The site on bacterial methylmalonyl-CoA epimerase poses a problem of mixed chemistry. Hydrophobic side chains from its helices and strands lie among histidines and charged groups, so a binder must cover nonpolar surface while accommodating polar neighbors. The structures and binding effects described here, however plausible, are computed predictions, not measurements.

Target sequence: MIRKIDHIGIAVADAAAALKVFRDALGLELVGTEPVPSQKLVSYHLRVGESNLELLVPSDPESVIARFLEKRGPGIHHIALAVEDIAAEVERMKAAGLQPLAEKPSLGAGGKQVLFFHPQTTGGVLLELCQGSDGAEDGRSGPPA

Starting binder, a 65-residue minibinder and the first parent sequence: GKVDFSKLKTADEFLAALSAEDMRTFGFIILTKPDMTREEFKRQMQNAFPGILEKVIEQLFERFR

Predicted complex (target, then binder):
């Protein structure tokens, strides 16, 4: 089951200008700033209810986000959906004709699992599924199955 | 962990080895792939995944045309 929008990634060229809009004019709370050296970007996290907006700001001209900005300009980059059972959702989506970029979810810190789908099979939207949420867990780790 | 991409011989091996952060990087590249030449895609993949074999890049290019 899809639980919520976990986050929306937004590509922007200038952090200060974007924060003037999203934090200052809209009044959203900046809850984190995360350098992501492997992607050559800094991510600014703004809370909206149970979801975040992630401002993706390139820190290097070779960033994939810098390439996106060059070709398409600033805008919504990807949508991440939080799911209860990522393996079950992937199988259901494959049965519906959506193409995952890999056969199995990729693992990250804290047991986080992610998988992206080919934009051509999702109407041109870069769609991410995630499990193990980017923040608001109940503060407990479950035992292994 | 550090993945040695030069030891991954097929697209399936490459995709199975990706961490969550590497999967996110790959997804970002795939989003903009329609705006790239084959040579630009190759360069983007080599920059993002140092040591990746050219044959793996070619398999990925064809798989996600």
């Amino acid at each position: 089951m899809i639980r919520k929008i976990d986050h929306i990634g937004i590509a922007v060229a200038d952090a200060a200008a974007a924060l003037k809009v999203f934090r200052d004019a809209l009044g959203l709370e900046l809850v984190g700033t995360e350098p992501v050296p492997s992607q050559k970007l800094v991510s600014y996290h703004l809370r909206v209810g149970e979801s975040n907006l992630e401002l993706l700001v390139p820190s290097d001209p070779e960033s994939v986000i810098a390439r996106f900005l060059e070709k398409r300009g600033p805008g919504i980059h990807h949508i991440a959906l939080a799911v209860e059972d990522i393996a079950a959702e992937v199988e259901r989506m494959k049965a519906a004709g959506l193409q995952p970029l890999a056969e199995k979810p990729s693992l990250g810190a804290g047991g986080k699992q992610v998988l992206f789908f080919h934009p051509q099979t999702t109407g041109g939207v870069l769609l991410e599924l995630c499990q193990g949420s980017d923040g608001a867990e109940d503060g407990r780790s479950g035992p292994p199955a | 962990g550090k993945v040695d991409f030069s030891k991954l011989k097929t697209a399936d091996e490459f995709l199975a080895a990706l961490s969550a952060e590497d999967m996110r990087t790959f997804g970002f590249i795939i989003l903009t792939k329609p705006d790239m030449t084959r040579e630009e895609f190759k360069r983007q993949m080599q920059n993002a995944f140092p040591g990746i074999l050219e044959k793996v890049i070619e398999q990925l290019f064809e798989r996600f045309r």

## Step 1: F26L+F28S

Binder F26 rests on target L101, while binder F28 nestles among target L56, V64, I65, H77, H78, F116 and L126. The variant's predicted interaction keeps the strength of the parent sequence, which stays in place. Binder L26 only grazes target L101, and S28 contacts target V64 and hydrogen-bonds to H77. That bond and shifts nearby may offset the lost packing.

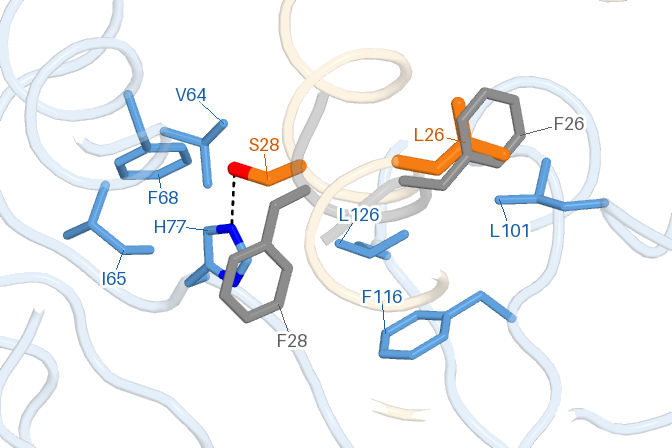
F26L+F28S near target V64, H77 and L101, with old side chains gray, new ones orange and target residues blue. These views use one predicted model apiece and draw its polar contacts as dashes; the discussion ignores those that don't recur across predictions.

## Step 2: F26L+R43K

Binder F26 again starts on target L101; binder R43 pairs with target E62 but lies near the like-charged R67. Predicted binding is preserved, and neither mutation is kept. Leucine still covers target L101, while lysine finds no stable partner. Losing an attraction and a repulsion together may roughly cancel.

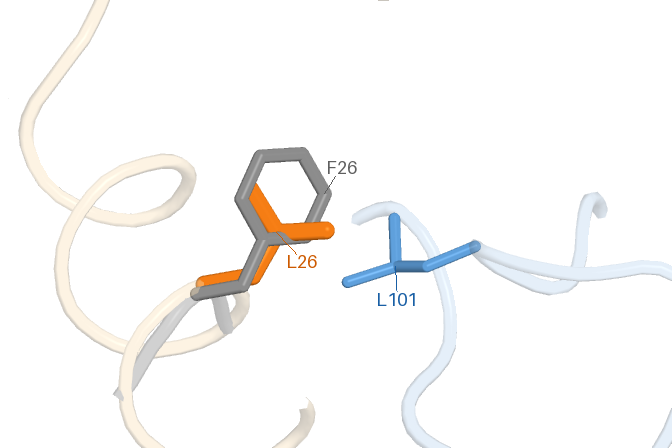
F26L beside target L101.

## Step 3: S19V+A20H

Binder S19 skims target S106 and L107. Binder A20 lies against target V114 and shares a backbone hydrogen bond with L107. The predicted interaction suffers badly, and the pair is dropped. No reliable pose emerges. Crowding at this close backbone approach is plausible, but either mutation could be responsible.

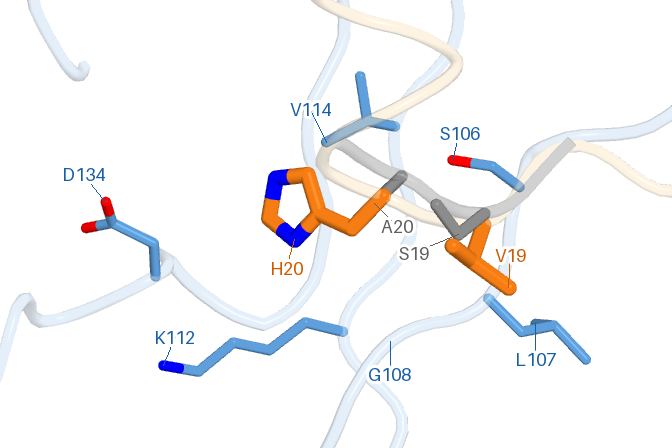
S19V+A20H near target S106, L107 and V114.

## Step 4: G27A+T32E

Binder G27 scarcely reaches target L101, F116 and L126, and binder T32 leans on target F68. The modelled interaction gains strength, making this the new parent sequence. Alanine's methyl meets target F116 and L126, while glutamate lies along R67 and F68 and forms a salt bridge with R72. Filling a hydrophobic gap and pairing a charge could both contribute.

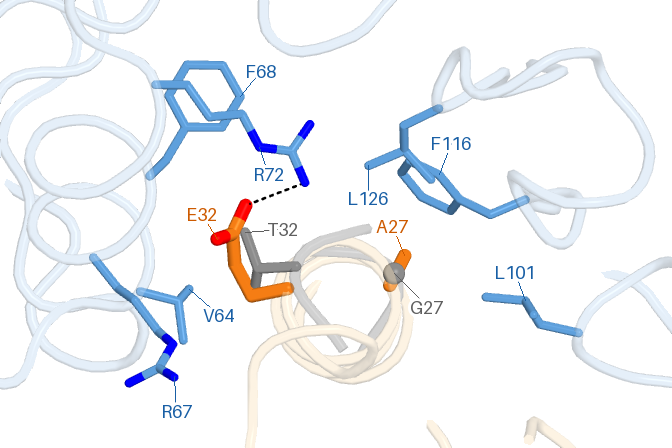
G27A+T32E with target R67, F68, R72, F116 and L126.

## Step 5: E21L+D35N

Binder E21 hydrogen-bonds to target S38, and binder D35 has a backbone hydrogen bond with target R67. Predicted binding is preserved, leaving the parent sequence unchanged. Leucine only brushes target S38 and its surroundings, asparagine retains the backbone bond, and binder T25 settles against target Q39. Neither acidic group seems essential.

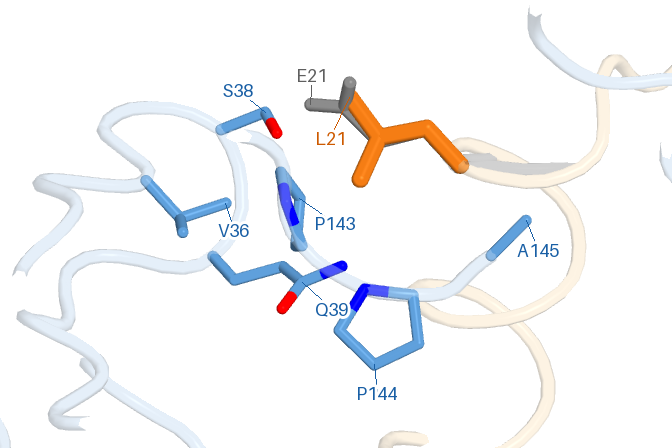
E21L near target V36, S38 and Q39.

## Step 6: E40I+R65W

Binder E40 forms a salt bridge with target R67, while binder R65 lightly touches target H118 and Q120. The predicted interaction suffers greatly, so both are discarded. Isoleucine hardly reaches target R67, binder M36 loses that arginine too, and tryptophan finds no lasting contact. The broken charge pair is a likely cost, though not tested alone.

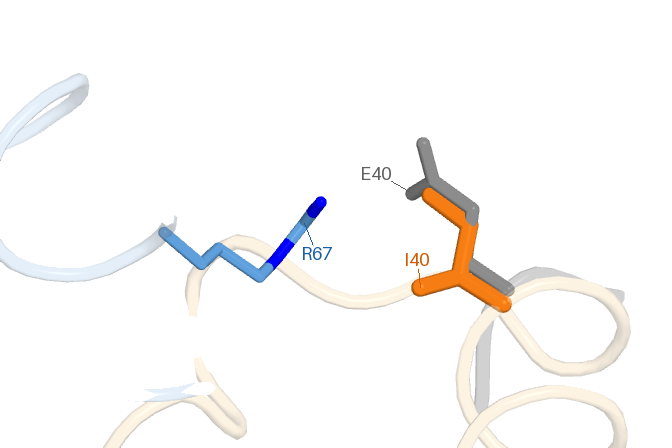
E40I beside target R67.

## Step 7: I30H+F64M

Binder I30 and F64 both touch target L101, with F64 also covering Q99 and H118. The modelled interaction keeps its strength, and the parent sequence stands. Histidine stays on target L101 and hydrogen-bonds to H118; methionine contacts target Q99, H118, Q120 and T121. This partly polar patch appears to accept alternative arrangements.

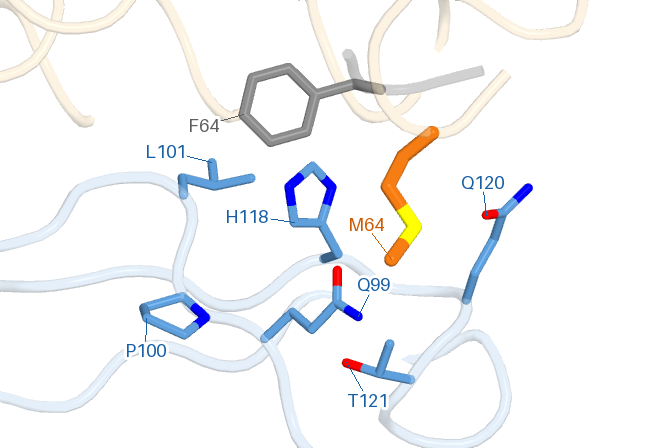
F64M among target Q99, L101, H118, Q120 and T121.

## Step 8: T25I+E32N

Binder T25 just reaches target S38 and Q39; binder E32 contacts target R67 and F68 and pairs with R72. Predicted binding is preserved, and the pair is not adopted. Isoleucine lies against target S38 and Q39, while asparagine trades the salt bridge for a hydrogen bond to the backbone of target V64. These additions may compensate for the missing charge.

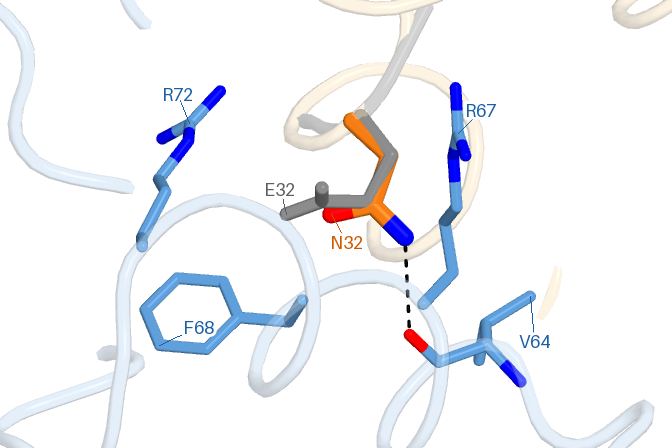
E32N with target V64, R67, F68 and R72.

## Step 9: L15K+E21L

Binder L15 grazes target L101 and A102, and binder E21 bonds to target S38. The predicted interaction suffers severely, and the variant is set aside. Lysine pairs with target E103 and leucine has no stable contact, while binder L18 and A20 lose their backbone bonds to target S106 and L107. Since step 5 tolerates E21L, suspicion falls on L15K shifting the pose.

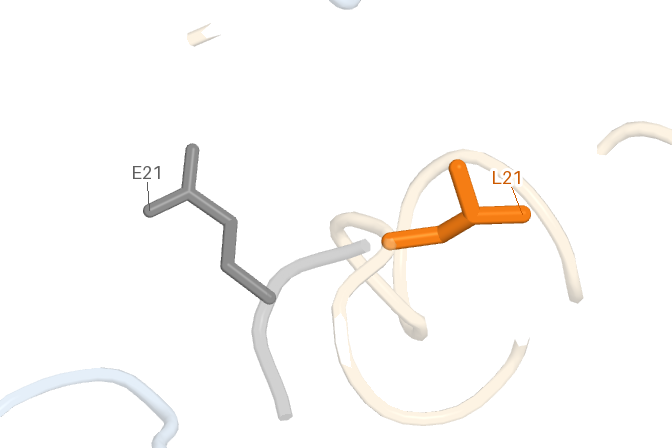
E21L, with the old binder laid onto the new pose and no target residue close enough to draw.

## Step 10: S19L+E21M

Binder S19 sits lightly by target S106 and L107, and binder E21 bonds to target S38. The modelled interaction loses much of its strength, so the parent sequence remains. There is no dependable pose to interpret. As in step 3, a larger hydrophobic residue replaces binder S19, suggesting that this loop position prefers something small or polar.

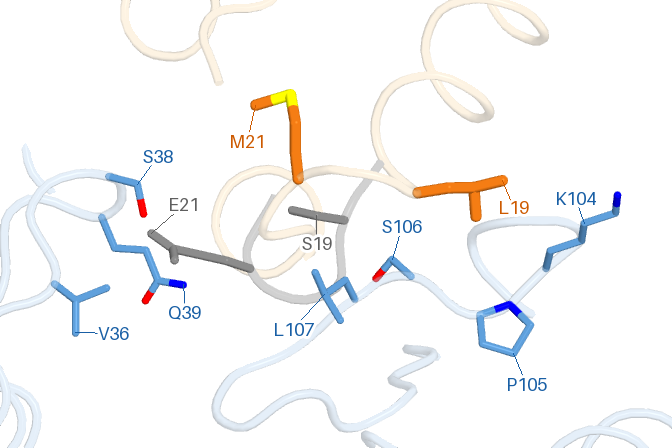
S19L+E21M near target S38, Q39, S106 and L107.

## Step 11: E21Q+F28H

Binder E21 bonds to target S38, while binder F28 occupies the pocket around target L56, I65 and L126. Predicted binding is sharply diminished, and neither mutation is retained. Glutamine bonds to target E34 and Q39; histidine contacts only target V64 and H77. Lost packing may matter, but serine's tolerance in step 1, in an earlier parent sequence, makes that an incomplete explanation.

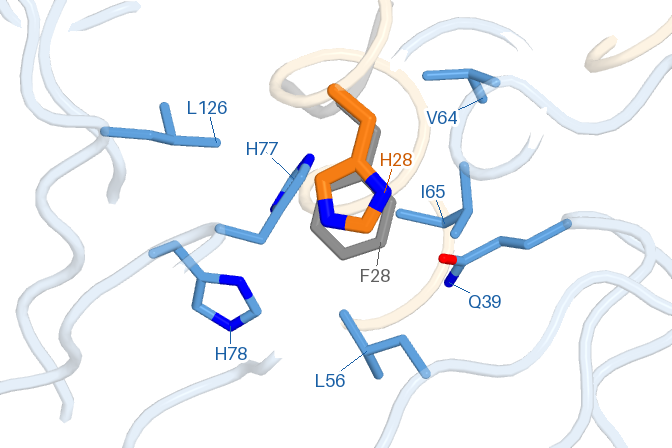
F28H among target L56, V64, I65, H77 and L126.

## Step 12: L18N+F28N

Binder L18 has a backbone hydrogen bond with target S106, and binder F28 fills its pocket. The predicted interaction suffers heavily, and both are dropped. Binder N18 keeps that bond, and N28 bonds to target Q39 and H77 but leaves L56, I65 and L126. As in step 11, binder R24 loses its bond to target Q39, so wider rearrangement may contribute.

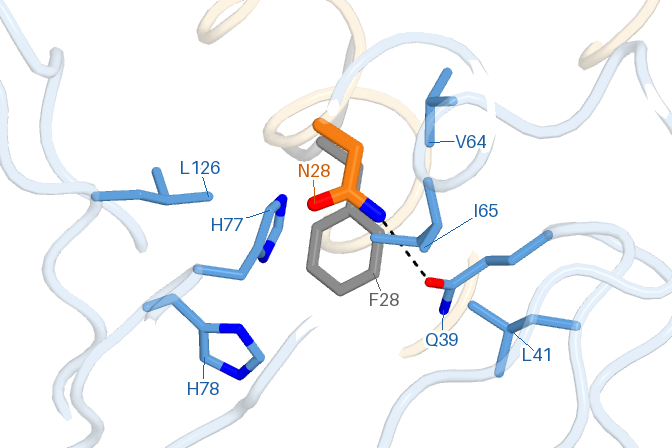
F28N among target Q39, V64, I65, H77 and L126.

## Step 13: Q44Y+K55S

Binder Q44 hardly meets target E62 and V64, and binder K55 has no persistent contact. The modelled interaction gains strength, and this becomes the parent sequence. Tyrosine lies against target V64 and R67, and binder E32 also reaches that valine; serine stays off the interface. A ring suits both valine and arginine's long side chain, probably explaining the gain, although K55S may help indirectly.

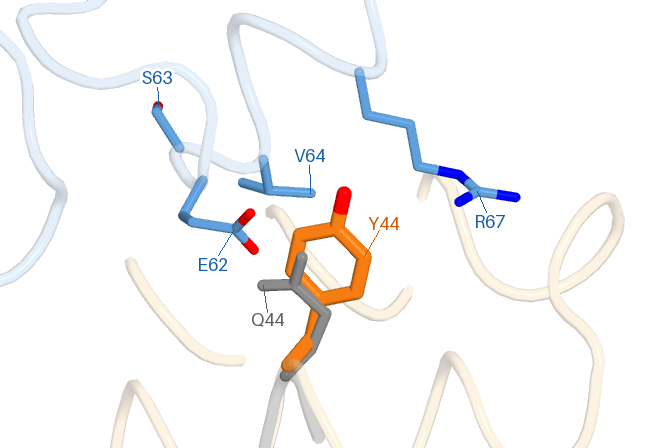
Q44Y beside target V64 and R67.

## Step 14: Y44F+F64K

Binder Y44 covers target V64 and R67, while binder F64 covers target L101 and H118. Predicted binding is diminished, and the pair is discarded. Phenylalanine keeps tyrosine's contacts, but lysine only skims target H118 and Q120. With methionine tolerated in step 7, lost nonpolar contact at binder position 64 seems the likelier cause.

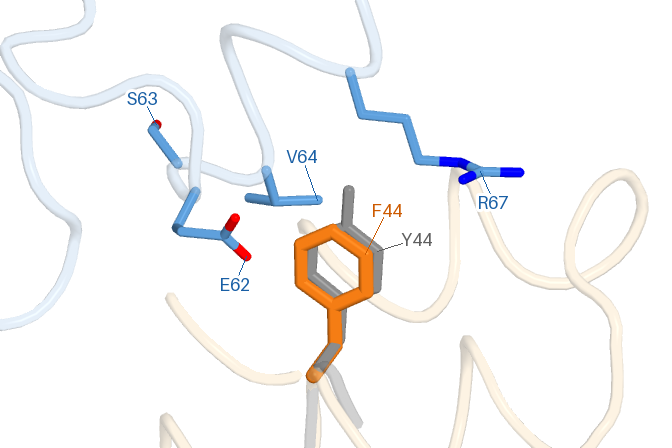
Y44F beside target V64 and R67.

## Step 15: A20G+N47R

Binder A20 bonds to the backbone of target L107 and touches V114; binder N47 only nears target K40 and E62. The predicted interaction is unaffected, so the parent sequence holds. Glycine keeps the backbone bond but loses target V114, while arginine forms a salt bridge with target E62. The changes may balance, or both may be minor.

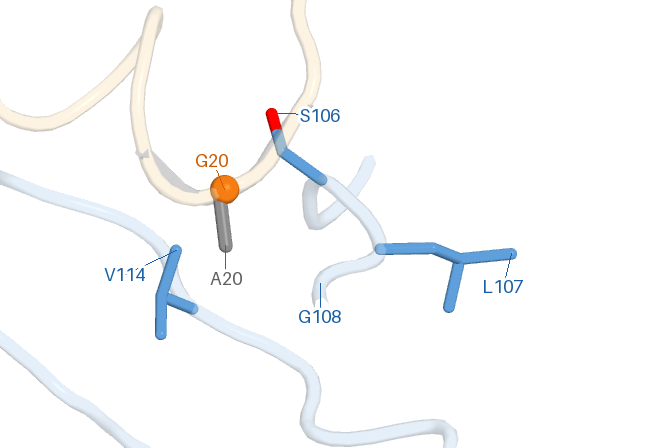
A20G near target L107 and V114.

## Step 16: R24E+K33L

Binder R24 bonds to target Q39, rests on F116 and pairs with E54; binder K33 has no stable partner. The modelled interaction gains strength, and both mutations are kept. Glutamate retains target Q39 and F116 but loses the salt bridge and approaches the like-charged E128, while leucine makes no steady contact. Binder L31 gains packing against target R72, and binder F64 a backbone bond with target H118. The mutated residues' own contacts do not explain the improvement.

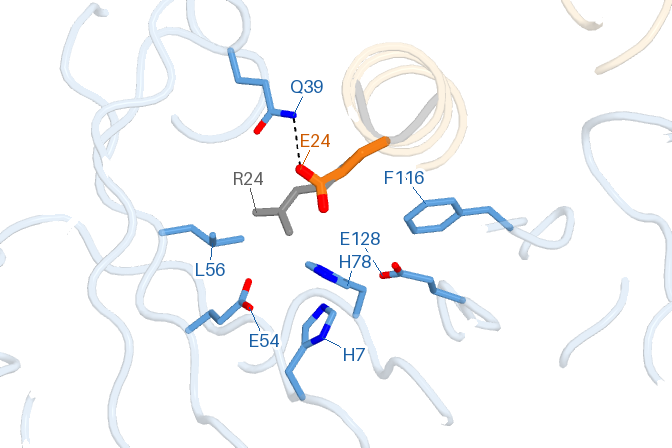
R24E among target Q39, E54, F116 and E128.

## What this target wants

The best design carries G27A+T32E, Q44Y+K55S and R24E+K33L, and is predicted to bind far better than the start, with a confidently modelled interface.

Final binder: GKVDFSKLKTADEFLAALSAEDMETFAFIILELPDMTREEFKRYMQNAFPGILESVIEQLFERFR

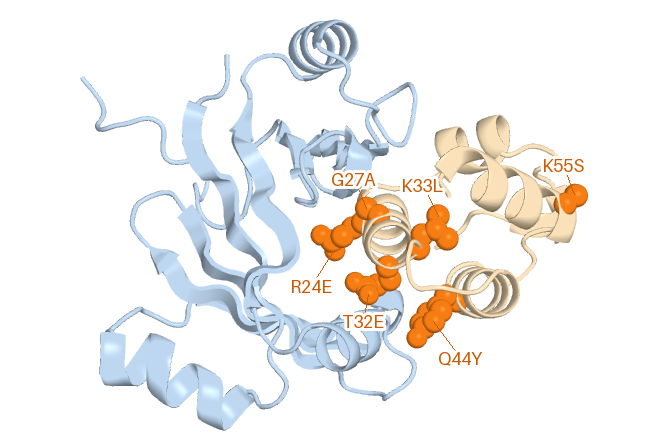
The final complex, with the target pale blue, the binder pale orange and side chains that differ from the start as orange spheres.

The predictions favor a largely nonpolar face on the binder's second helix: M23 and a small A27 against target F116, F28 in the pocket by target I65 and L126, and L31 against target F68. They also favor an aromatic at binder 44 over target V64 and R67, and a sizeable nonpolar residue at binder 64 near target H118.

Around that core, they favor acids at binder 32 and 40 facing target R72 and R67, though asparagine is tolerated at 32. Binder 24 can be glutamate, keeping its bond to target Q39. Small residues at binder 19 and 20 appear to suit the backbone bonds with target S106 and L107.

The predictions argue against bulk at binder 19 or 20, lysine at 15 or 64, histidine or asparagine at 28, and E40I+R65W. Every step changes two residues, so these single-position preferences remain inferences.